Q: How does the starting antibody Fv sit on its target, a bacterial DUF2190 domain-containing protein?

Target: MQPLNKNYVAEDATAQYLIAKAGTTNEKTLKSDAAAVNQLGVICQPGTVAIGDRTDITILGEAEVLCAGNIDAGKSFTSDGAGKAVAANAGERATGIVLEAGAATRIVRCLVIPHTA

Starting design: VH: EVQLVESGGALVQPGRSLRLSCAASGFTFSKYYMHWVRQAPGKGLEWVSGIETHGGPTGYADSVKGRFTISRDNAKNSLYLQVNSLRAEDTALYYCVKQSDTFTEEIVGLFYFDYWGQGTLVTVSS VL: DIVMTQFPLSLPVTPGEPASISCRSSQSLLSDLGQSLLDWYLQKPGQSPQLLIYLVSYRASGVPDRFSGSGSGTDFTLKISRVEAEDVGVYYCMQFLEPPTFGQGTRLEIK

This is the structural model for those sequences.
């Protein structure tokens, strides 16, 4: 299944594998902060993204996300304060589910499927 | 200008506790991982603990697990280390350390310590 | 834990001559991004450590180009092409693939 990717204008600097949240308008995005209620998905644009540049974000489907800590395979993930994936606590906005075990510095396969954990 | 100023180090007896503090300025504290690194007199560097941006510990060195607790207060731009059940081998200069951003213009996945404080000395002696 | 081993531990150098410091890790430091998570720090006498090299070979801001890093996997080298008096201190390698660990340090001294 092909992921659903959408193109946004970055309002701050970000990079591939980081979690994005909604920006000030429908066409804009910001790097996510901790458990943001407006998480959109995961940056899939290769490399880094400067302020004002366009970037592709996976908003539904398979992606790869940079982890900041341990996340058991099959568990919901949310953003830390720097846009990296951490295990979601119950009631937190989650960007998706990791498909393999996550750990700090690891990039893991995930399913982007926004939900409340 | 990034500044990290540690405090709370003291001379204490074994089994006692201290709370170390680090006041941060010159950067957006809440966006960065923070760490404690220690250096025993005349010895090398030892990572002690780290904390992610919203207050979850990233881990502890085996030598301090169960005795030390890292925390932060983003409203006060402050990093803390509660050091309990102190032992002679905990005698060291304790550095507050800022981790880098995750990426630069050219590179994704950066992990290094870009700024270090002056340290606060903990001496554990009977 | 990943063990970092430095050699030599003491390095007396004549001013103007090159110096080389080796760092070996107990396992590969290669990340999922294809880069080794190995950094070098310098602690000058009486000072706090400062970043010198990150990601094996990238110089930190303000670091002279006489410093260079190389290596991959488990074996890494820091080179100083022409040692100056201000280079005196203890050099540490550090891995960041897992919870950070440092090498024992290499004390560089001028003869």
């Amino acid at each position: 299944m092909q992921p659903l990717n959408k193109n946004y204008v970055a309002e701050d600097a970000t990079a591939q594998y980081l979690i994005a949240k909604a920006g000030t308008t429908n066409e804009k995005t910001l790097k996510s902060d901790a458990a943001a209620v407006n998480q959109l998905g995961v940056i899939c644009q290769p490399g880094t993204v400067a302020i004002g540049d366009r970037t592709d974000i996976t908003i539904l489907g398979e992606a790869e996300v940079l982890c900041a800590g341990n996340i058991d395979a099959g568990k919901s993930f949310t953003s830390d304060g720097a846009g990296k994936a951490v295990a979601a606590n119950a009631g937190e906005r989650a960007t998706g589910i990791v498909l393999e075990a996550g750990a700090a510095t690891r990039i893991v396969r995930c399913l982007v499927i926004p939900h409340t954990a | 200008e990034v500044q990290l100023v540690e405090s709370g180090g003291a001379l204490v007896q074994p089994g006692r506790s201290l709370r170390l503090s680090c006041a941060a300025s010159g950067f957006t504290f809440s966006k960065y991982y923070m760490h404690w690194v220690r250096q025993a007199p005349g010895k090398g560097l030892e990572w002690v603990s780290g904390i992610e941006t919203h207050g979850g510990p990233t881990g502890y060195a085996d030598s301090v697990k169960g005795r030390f607790t890292i925390s932060r207060d983003n409203a006060k731009n402050s990093l803390y280390l509660q050091v309990n059940s102190l032992r002679a081998e905990d005698t060291a200069l304790y550095y507050c350390v800022k981790q880098s951003d995750t990426f630069t213009e050219e590179i994704v996945g950066l992990f290094y310590f870009d700024y270090w404080g002056q340290g606060t000395l903990v001496t554990v002696s009977s | 834990d990943i063990v970092m081993t430095q050699f030599p531990l003491s390095l007396p150098v004549t001013p103007g001559e090159p110096a080389s410091i080796s760092c070996r890790s107990s396992q590969s430091l290669l990340s999922d991004l294809g880069q080794s998570l190995l950094d070098w720090y310098l602690q000058k006498p009486g000072q706090s450590p400062q970043l010198l090299i990150y990601l094996v070979s990238y110089r930190a801001s303000g670091v002279p180009d006489r410093f260079s890093g190389s290596g991959s996997g488990t074996d890494f080298t820091l080179k100083i092409s022409r040692v100056e008096a201000e280079d005196v201190g203890v050099y540490y390698c550090m891995q960041f693939l897992e919870p950070p660990t440092f090498g024992q340090g290499t004390r560089l001294e001028i003869k």

A: Every structure and outcome here comes from computation, not from an assay. Numbering is sequential along each chain; H: and L: mark the binder's heavy and light chains, and unprefixed residues are the target's.

H:Tyr33, H:Thr53 and H:His54 gather around Asp80 and Gly81, while CDR-H3 lays H:Phe103 and H:Val108 against the patch around Ala15. The light chain meets Tyr17 and the strand from Thr105 to Ile107.

Q: The H:F103Y/L:L97H variant and the start are predicted to bind about equally. True or false?

A: False; it is predicted to bind worse. H:Phe103 rests on Ala13 through Ala15, Leu18 and Thr48, and the L:Leu97 backbone hydrogen-bonds to Thr105. Both replacements are more polar, but the variant cannot be placed reliably, and neither edit can be blamed alone.

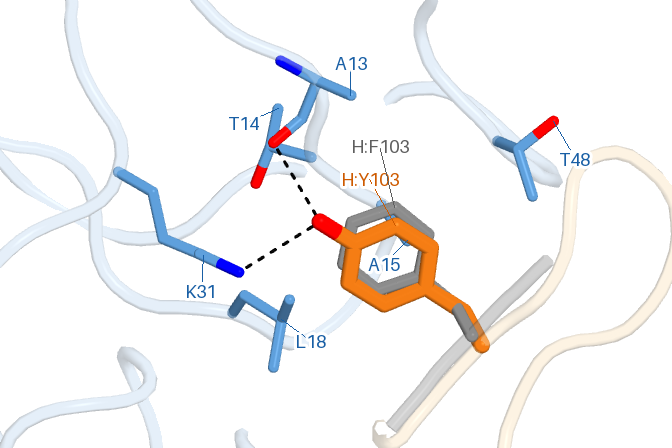
H:F103Y near Ala13, Ala15, Leu18 and Thr48, with the old side chain gray, the new one orange and target residues blue. In every panel, a dashed line is a polar contact in that particular model; the discussion ignores those that don't recur across predictions.

Q: Consider H:Y33H/H:T58L. Does it raise, lower or preserve predicted binding?

A: Raises it, making this the running best. The smaller H:His33 in CDR-H1 keeps the Ala68 contact and Asp80 hydrogen bond but leaves Lys84. H:Leu58 grazes Ala68 through Asn70, where threonine had no lasting contact, and H:Glu52 now meets Val86. Either edit could be responsible.

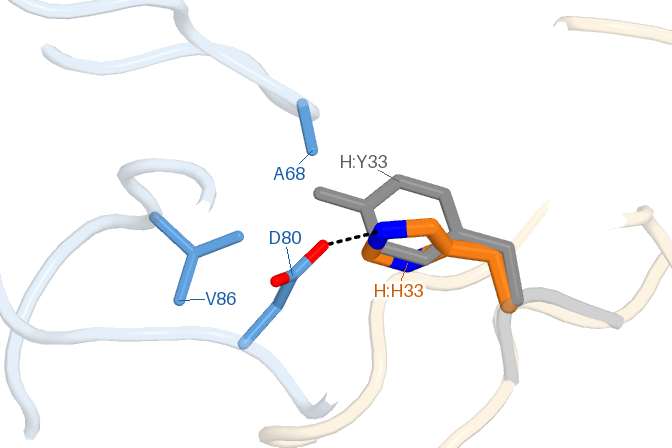
H:Y33H near Ala68, Asp80 and Val86, with the old binder overlaid on the new pose.

Q: True or false: H:F103R would outperform the running best.

A: False, it is predicted to underperform badly. The phenylalanine lies against Ala13, Thr14 and Lys31, whereas the arginine variant has no dependable placement. A positive charge beside Lys31 may be unwelcome.

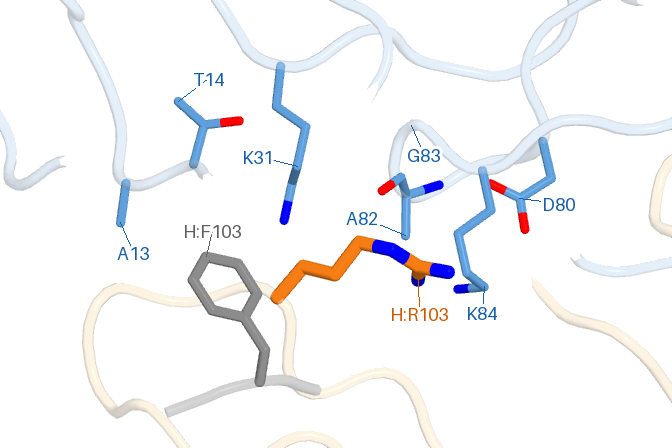
H:F103R overlaid on the earlier pose, near Ala13, Thr14, Lys31 and Asp80.

Q: Suppose someone swaps in H:V108I. Is that an upgrade?

A: Yes, a predicted upgrade, and it carries forward. Both side chains sit on Ala15, and H:His54 loses its contact with Ala34. The extra carbon may fill this nonpolar patch better, though no new contact shows it.

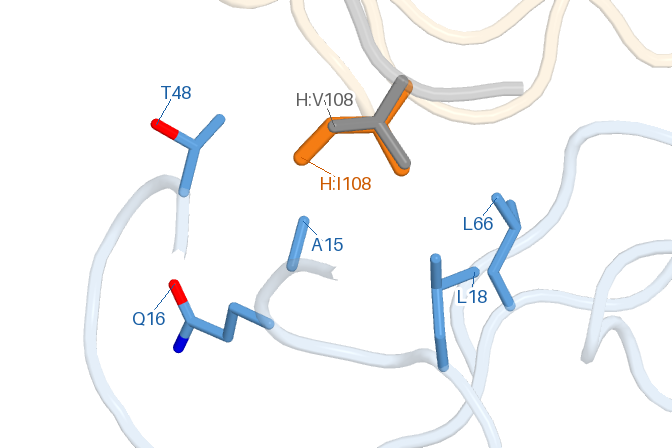
H:V108I near Ala15, Leu18 and Leu66.

Q: Does L:D32Y bind about as well as the running best?

A: No, its predicted binding is far worse. In CDR-L1, L:Asp32 forms a salt bridge with Arg106 and a hydrogen bond to the Ile107 backbone. Bulky, neutral tyrosine cannot supply that charge, which may be why the variant's position is uncertain.

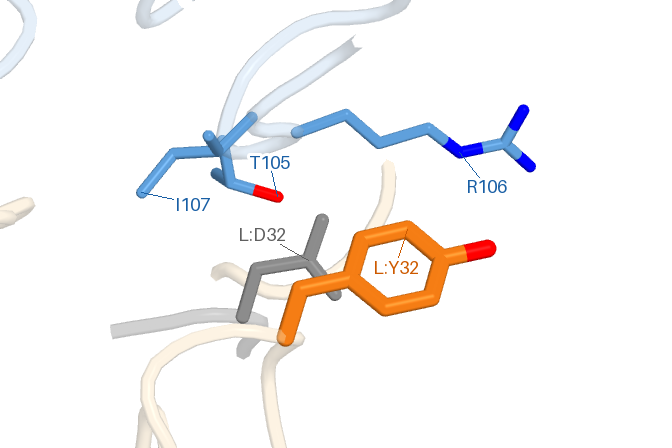
L:D32Y beside Thr105, Arg106 and Ile107.

Q: What does H:I108L/H:G109D/L:L97K do to binding?

A: Lowers it, in the prediction. H:Leu108 keeps Ala15, H:Asp109 brushes Lys84 and Thr105 where glycine made no regular contact, and L:Lys97 turns a light touch on Thr105 into a backbone hydrogen bond. However, packing is lost between H:His33 and Ala68, H:Phe111 and Thr105, and L:Asp32 and Arg106, perhaps outweighing those gains.

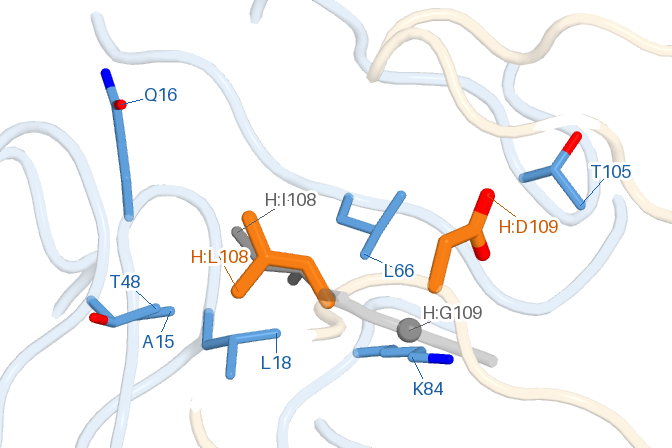
H:I108L/H:G109D near Ala15, Lys84 and Thr105.

Q: Would H:H54S/L:F96Y beat the running best?

A: No, it is expected to fall far behind. In CDR-H2, H:His54 lies on Thr78 and Val86 and hydrogen-bonds to Glu92; serine keeps none of this, probably being too short. L:Tyr96 skims Thr105 just as phenylalanine does. This design alone cannot separate the edits.

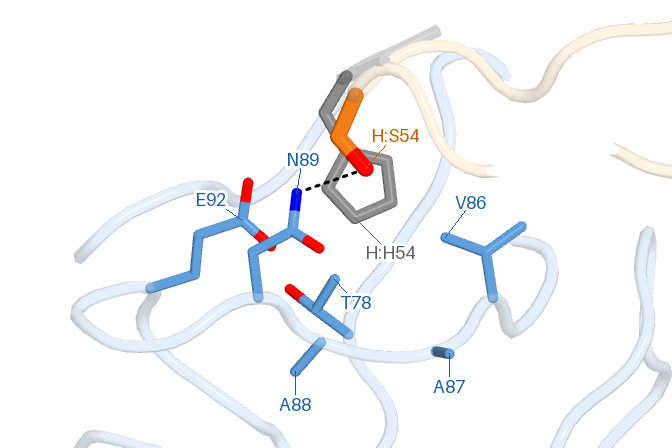
H:H54S near Thr78, Val86 and Glu92.

Q: Would H:K31S be an upgrade?

A: No, a predicted downgrade. H:Lys31 only grazes Gly81, while serine hydrogen-bonds to that residue's backbone, so the contacts do not explain the loss.

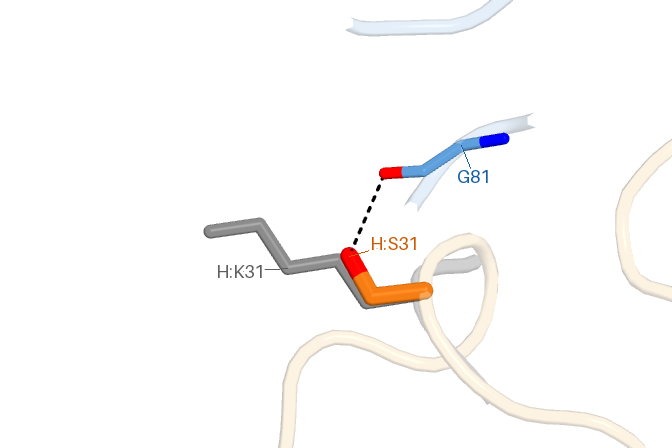
H:K31S beside Gly81, with the old binder overlaid on the new pose.

Q: L:F96Y alone ties with the running best. True or false?

A: False; modelled binding is worse. Either ring in CDR-L3 hardly reaches Thr105, though H:Phe103 loses its packing on Ala15. The drop is smaller than with H:H54S included, suggesting that the serine does harm of its own.

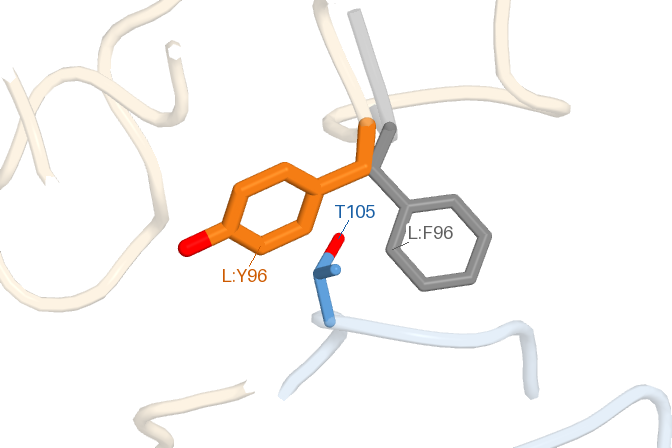
L:F96Y beside Thr105.

Q: Consider H:H54R. Does binding rise, fall or hold?

A: It rises sharply in the prediction, giving a new running best. Arginine keeps Val86, packs against Asp80 instead of Thr78, hydrogen-bonds to the Ala87 backbone and replaces histidine's hydrogen bond to Glu92 with a salt bridge. Its reach and charge likely suit this acidic neighbourhood. Elsewhere, H:Thr102 gains Leu66 and H:Glu52 loosens from Val86.

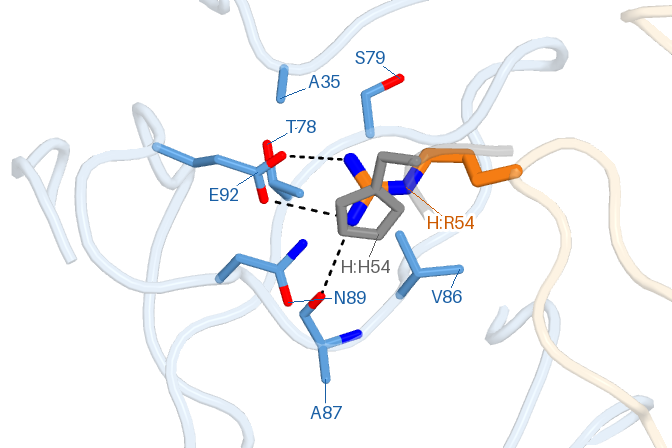
H:H54R near Thr78, Val86, Ala87 and Glu92.

Q: True or false: H:D101Y would outperform the running best.

A: False, computed binding is much weaker. Tyrosine hydrogen-bonds to Lys31, where aspartate had no stable contact, and H:Phe103 also meets Lys31. But H:Arg54 loses its Ala87 bond, H:Thr102 leaves Leu66, and L:Asp32 no longer packs against Arg106. The larger ring may disturb the wider fit.

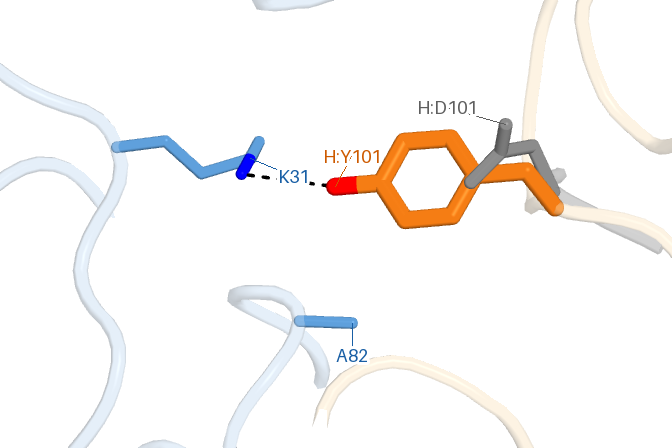
H:D101Y near Lys31 and Ala82.

Q: Suppose the swap is H:E52D/H:D101Y. Is that an upgrade?

A: No, a large predicted downgrade. H:Asp52 keeps only a faint touch on Val86, and H:Tyr101 again bonds to Lys31. Despite gains such as a hydrogen bond from H:His33 to Asp80, the Leu66 and Arg106 packing disappears again. Shortening H:Glu52 does not rescue the tyrosine.

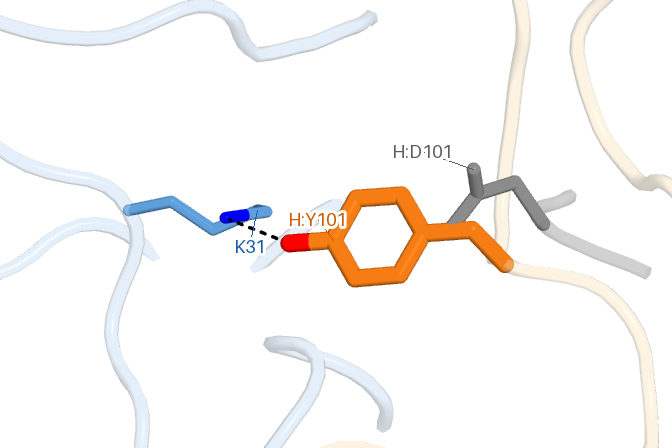
H:D101Y beside Lys31.

Q: H:T102S/H:I108R/L:L97F binds about as well as the running best. True or false?

A: False; it is predicted to bind far worse. H:Ser102 gives up Leu66 and Lys84, H:Arg108 gives up Ala15, Gly47 and Thr48, and L:Phe97 lacks the backbone bond to Thr105. H:Arg54 also comes off Asp80 and Val86. The lost packing probably outweighs scattered gains, although no edit is isolated.

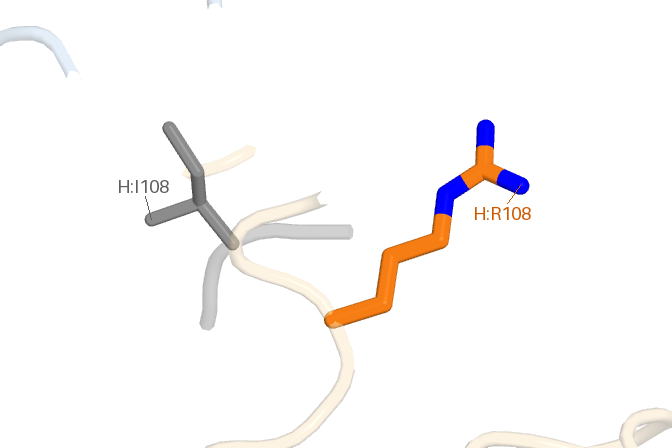
H:I108R, with the old binder overlaid on the new pose and no target residue near enough to draw.

Q: Does H:T53V/H:L58D raise, lower or preserve binding?

A: Lowers it steeply, as modelled. The H:Thr53 hydrogen bonds to Asp80 and the Gly81 backbone vanish with valine, which is similar in size but has no hydroxyl and merely rests on Asp80. H:Asp58 trades leucine's glancing contacts for a backbone bond to Asn70. The missing hydroxyl is a plausible cause, but the added charge could also matter.

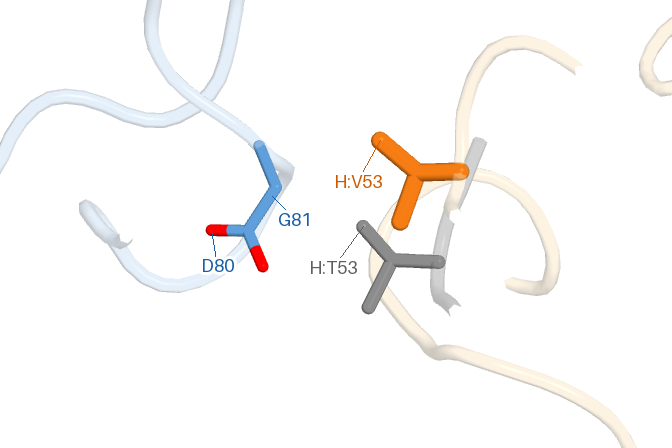
H:T53V beside Asp80 and Gly81.

Q: True or false: H:E52D/H:G56H/H:F103D would outperform the running best.

A: True, it is predicted to, and all three edits are kept. H:Asp52 settles on Val86, which glutamate only grazed. H:His56 lies on Ala87 and hydrogen-bonds to Asn89, contacts glycine lacked. H:Asp103 abandons the ring's packing and just brushes Ala13 and Lys31.

The binder shifts: H:Lys31 meets Asp33 and H:His33 engages Asp80, while the bonds from H:Thr53 to Gly81 and H:Arg54 to Ala87 go. The credit belongs to the combination.

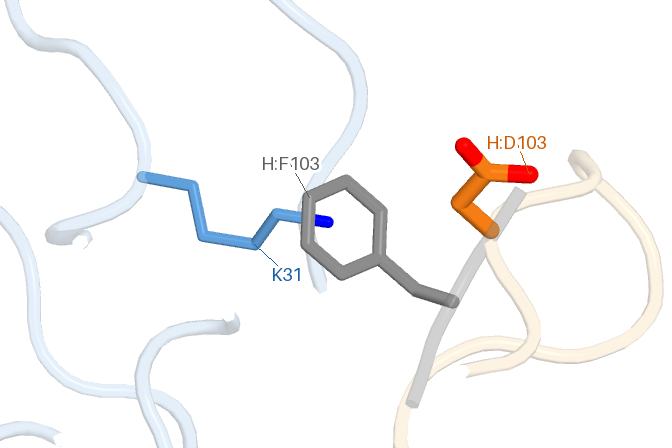
H:F103D near Lys31, with the old binder overlaid on the new pose.

Q: Which design is best overall?

A: The one carrying H:Y33H/H:E52D/H:H54R/H:G56H/H:T58L/H:F103D/H:V108I. It has a confidently modelled interface and is predicted to bind far better than the start.

Final design: VH: EVQLVESGGALVQPGRSLRLSCAASGFTFSKYHMHWVRQAPGKGLEWVSGIDTRGHPLGYADSVKGRFTISRDNAKNSLYLQVNSLRAEDTALYYCVKQSDTDTEEIIGLFYFDYWGQGTLVTVSS VL: DIVMTQFPLSLPVTPGEPASISCRSSQSLLSDLGQSLLDWYLQKPGQSPQLLIYLVSYRASGVPDRFSGSGSGTDFTLKISRVEAEDVGVYYCMQFLEPPTFGQGTRLEIK

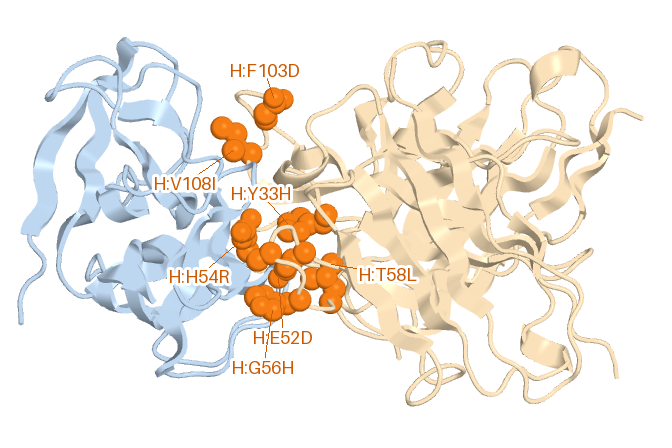
The final complex, with the target pale blue, the binder pale orange and side chains that differ from the start as orange spheres.

Q: What does this target want from a binder?

A: Most clearly, the predictions favor a long, positive H:Arg54 reaching across Val86 to Glu92, and a branched, nonpolar H:Ile108 on the Ala15 patch. They also favor a small, acidic L:Asp32 bonding to the Ile107 backbone, with L:Leu33 and L:Leu37 packing nearby. Within combinations, they support H:His33 at Asp80, H:His56 at Asn89 and keeping H:Thr53.

They disfavor tyrosine in place of L:Asp32, L:Phe96 or H:Asp101, and serine in place of H:Lys31; the last two positions end up in salt bridges with Lys84 and Asp33, respectively. H:Phe103 can give way to aspartate alongside other edits, but arginine there is best avoided.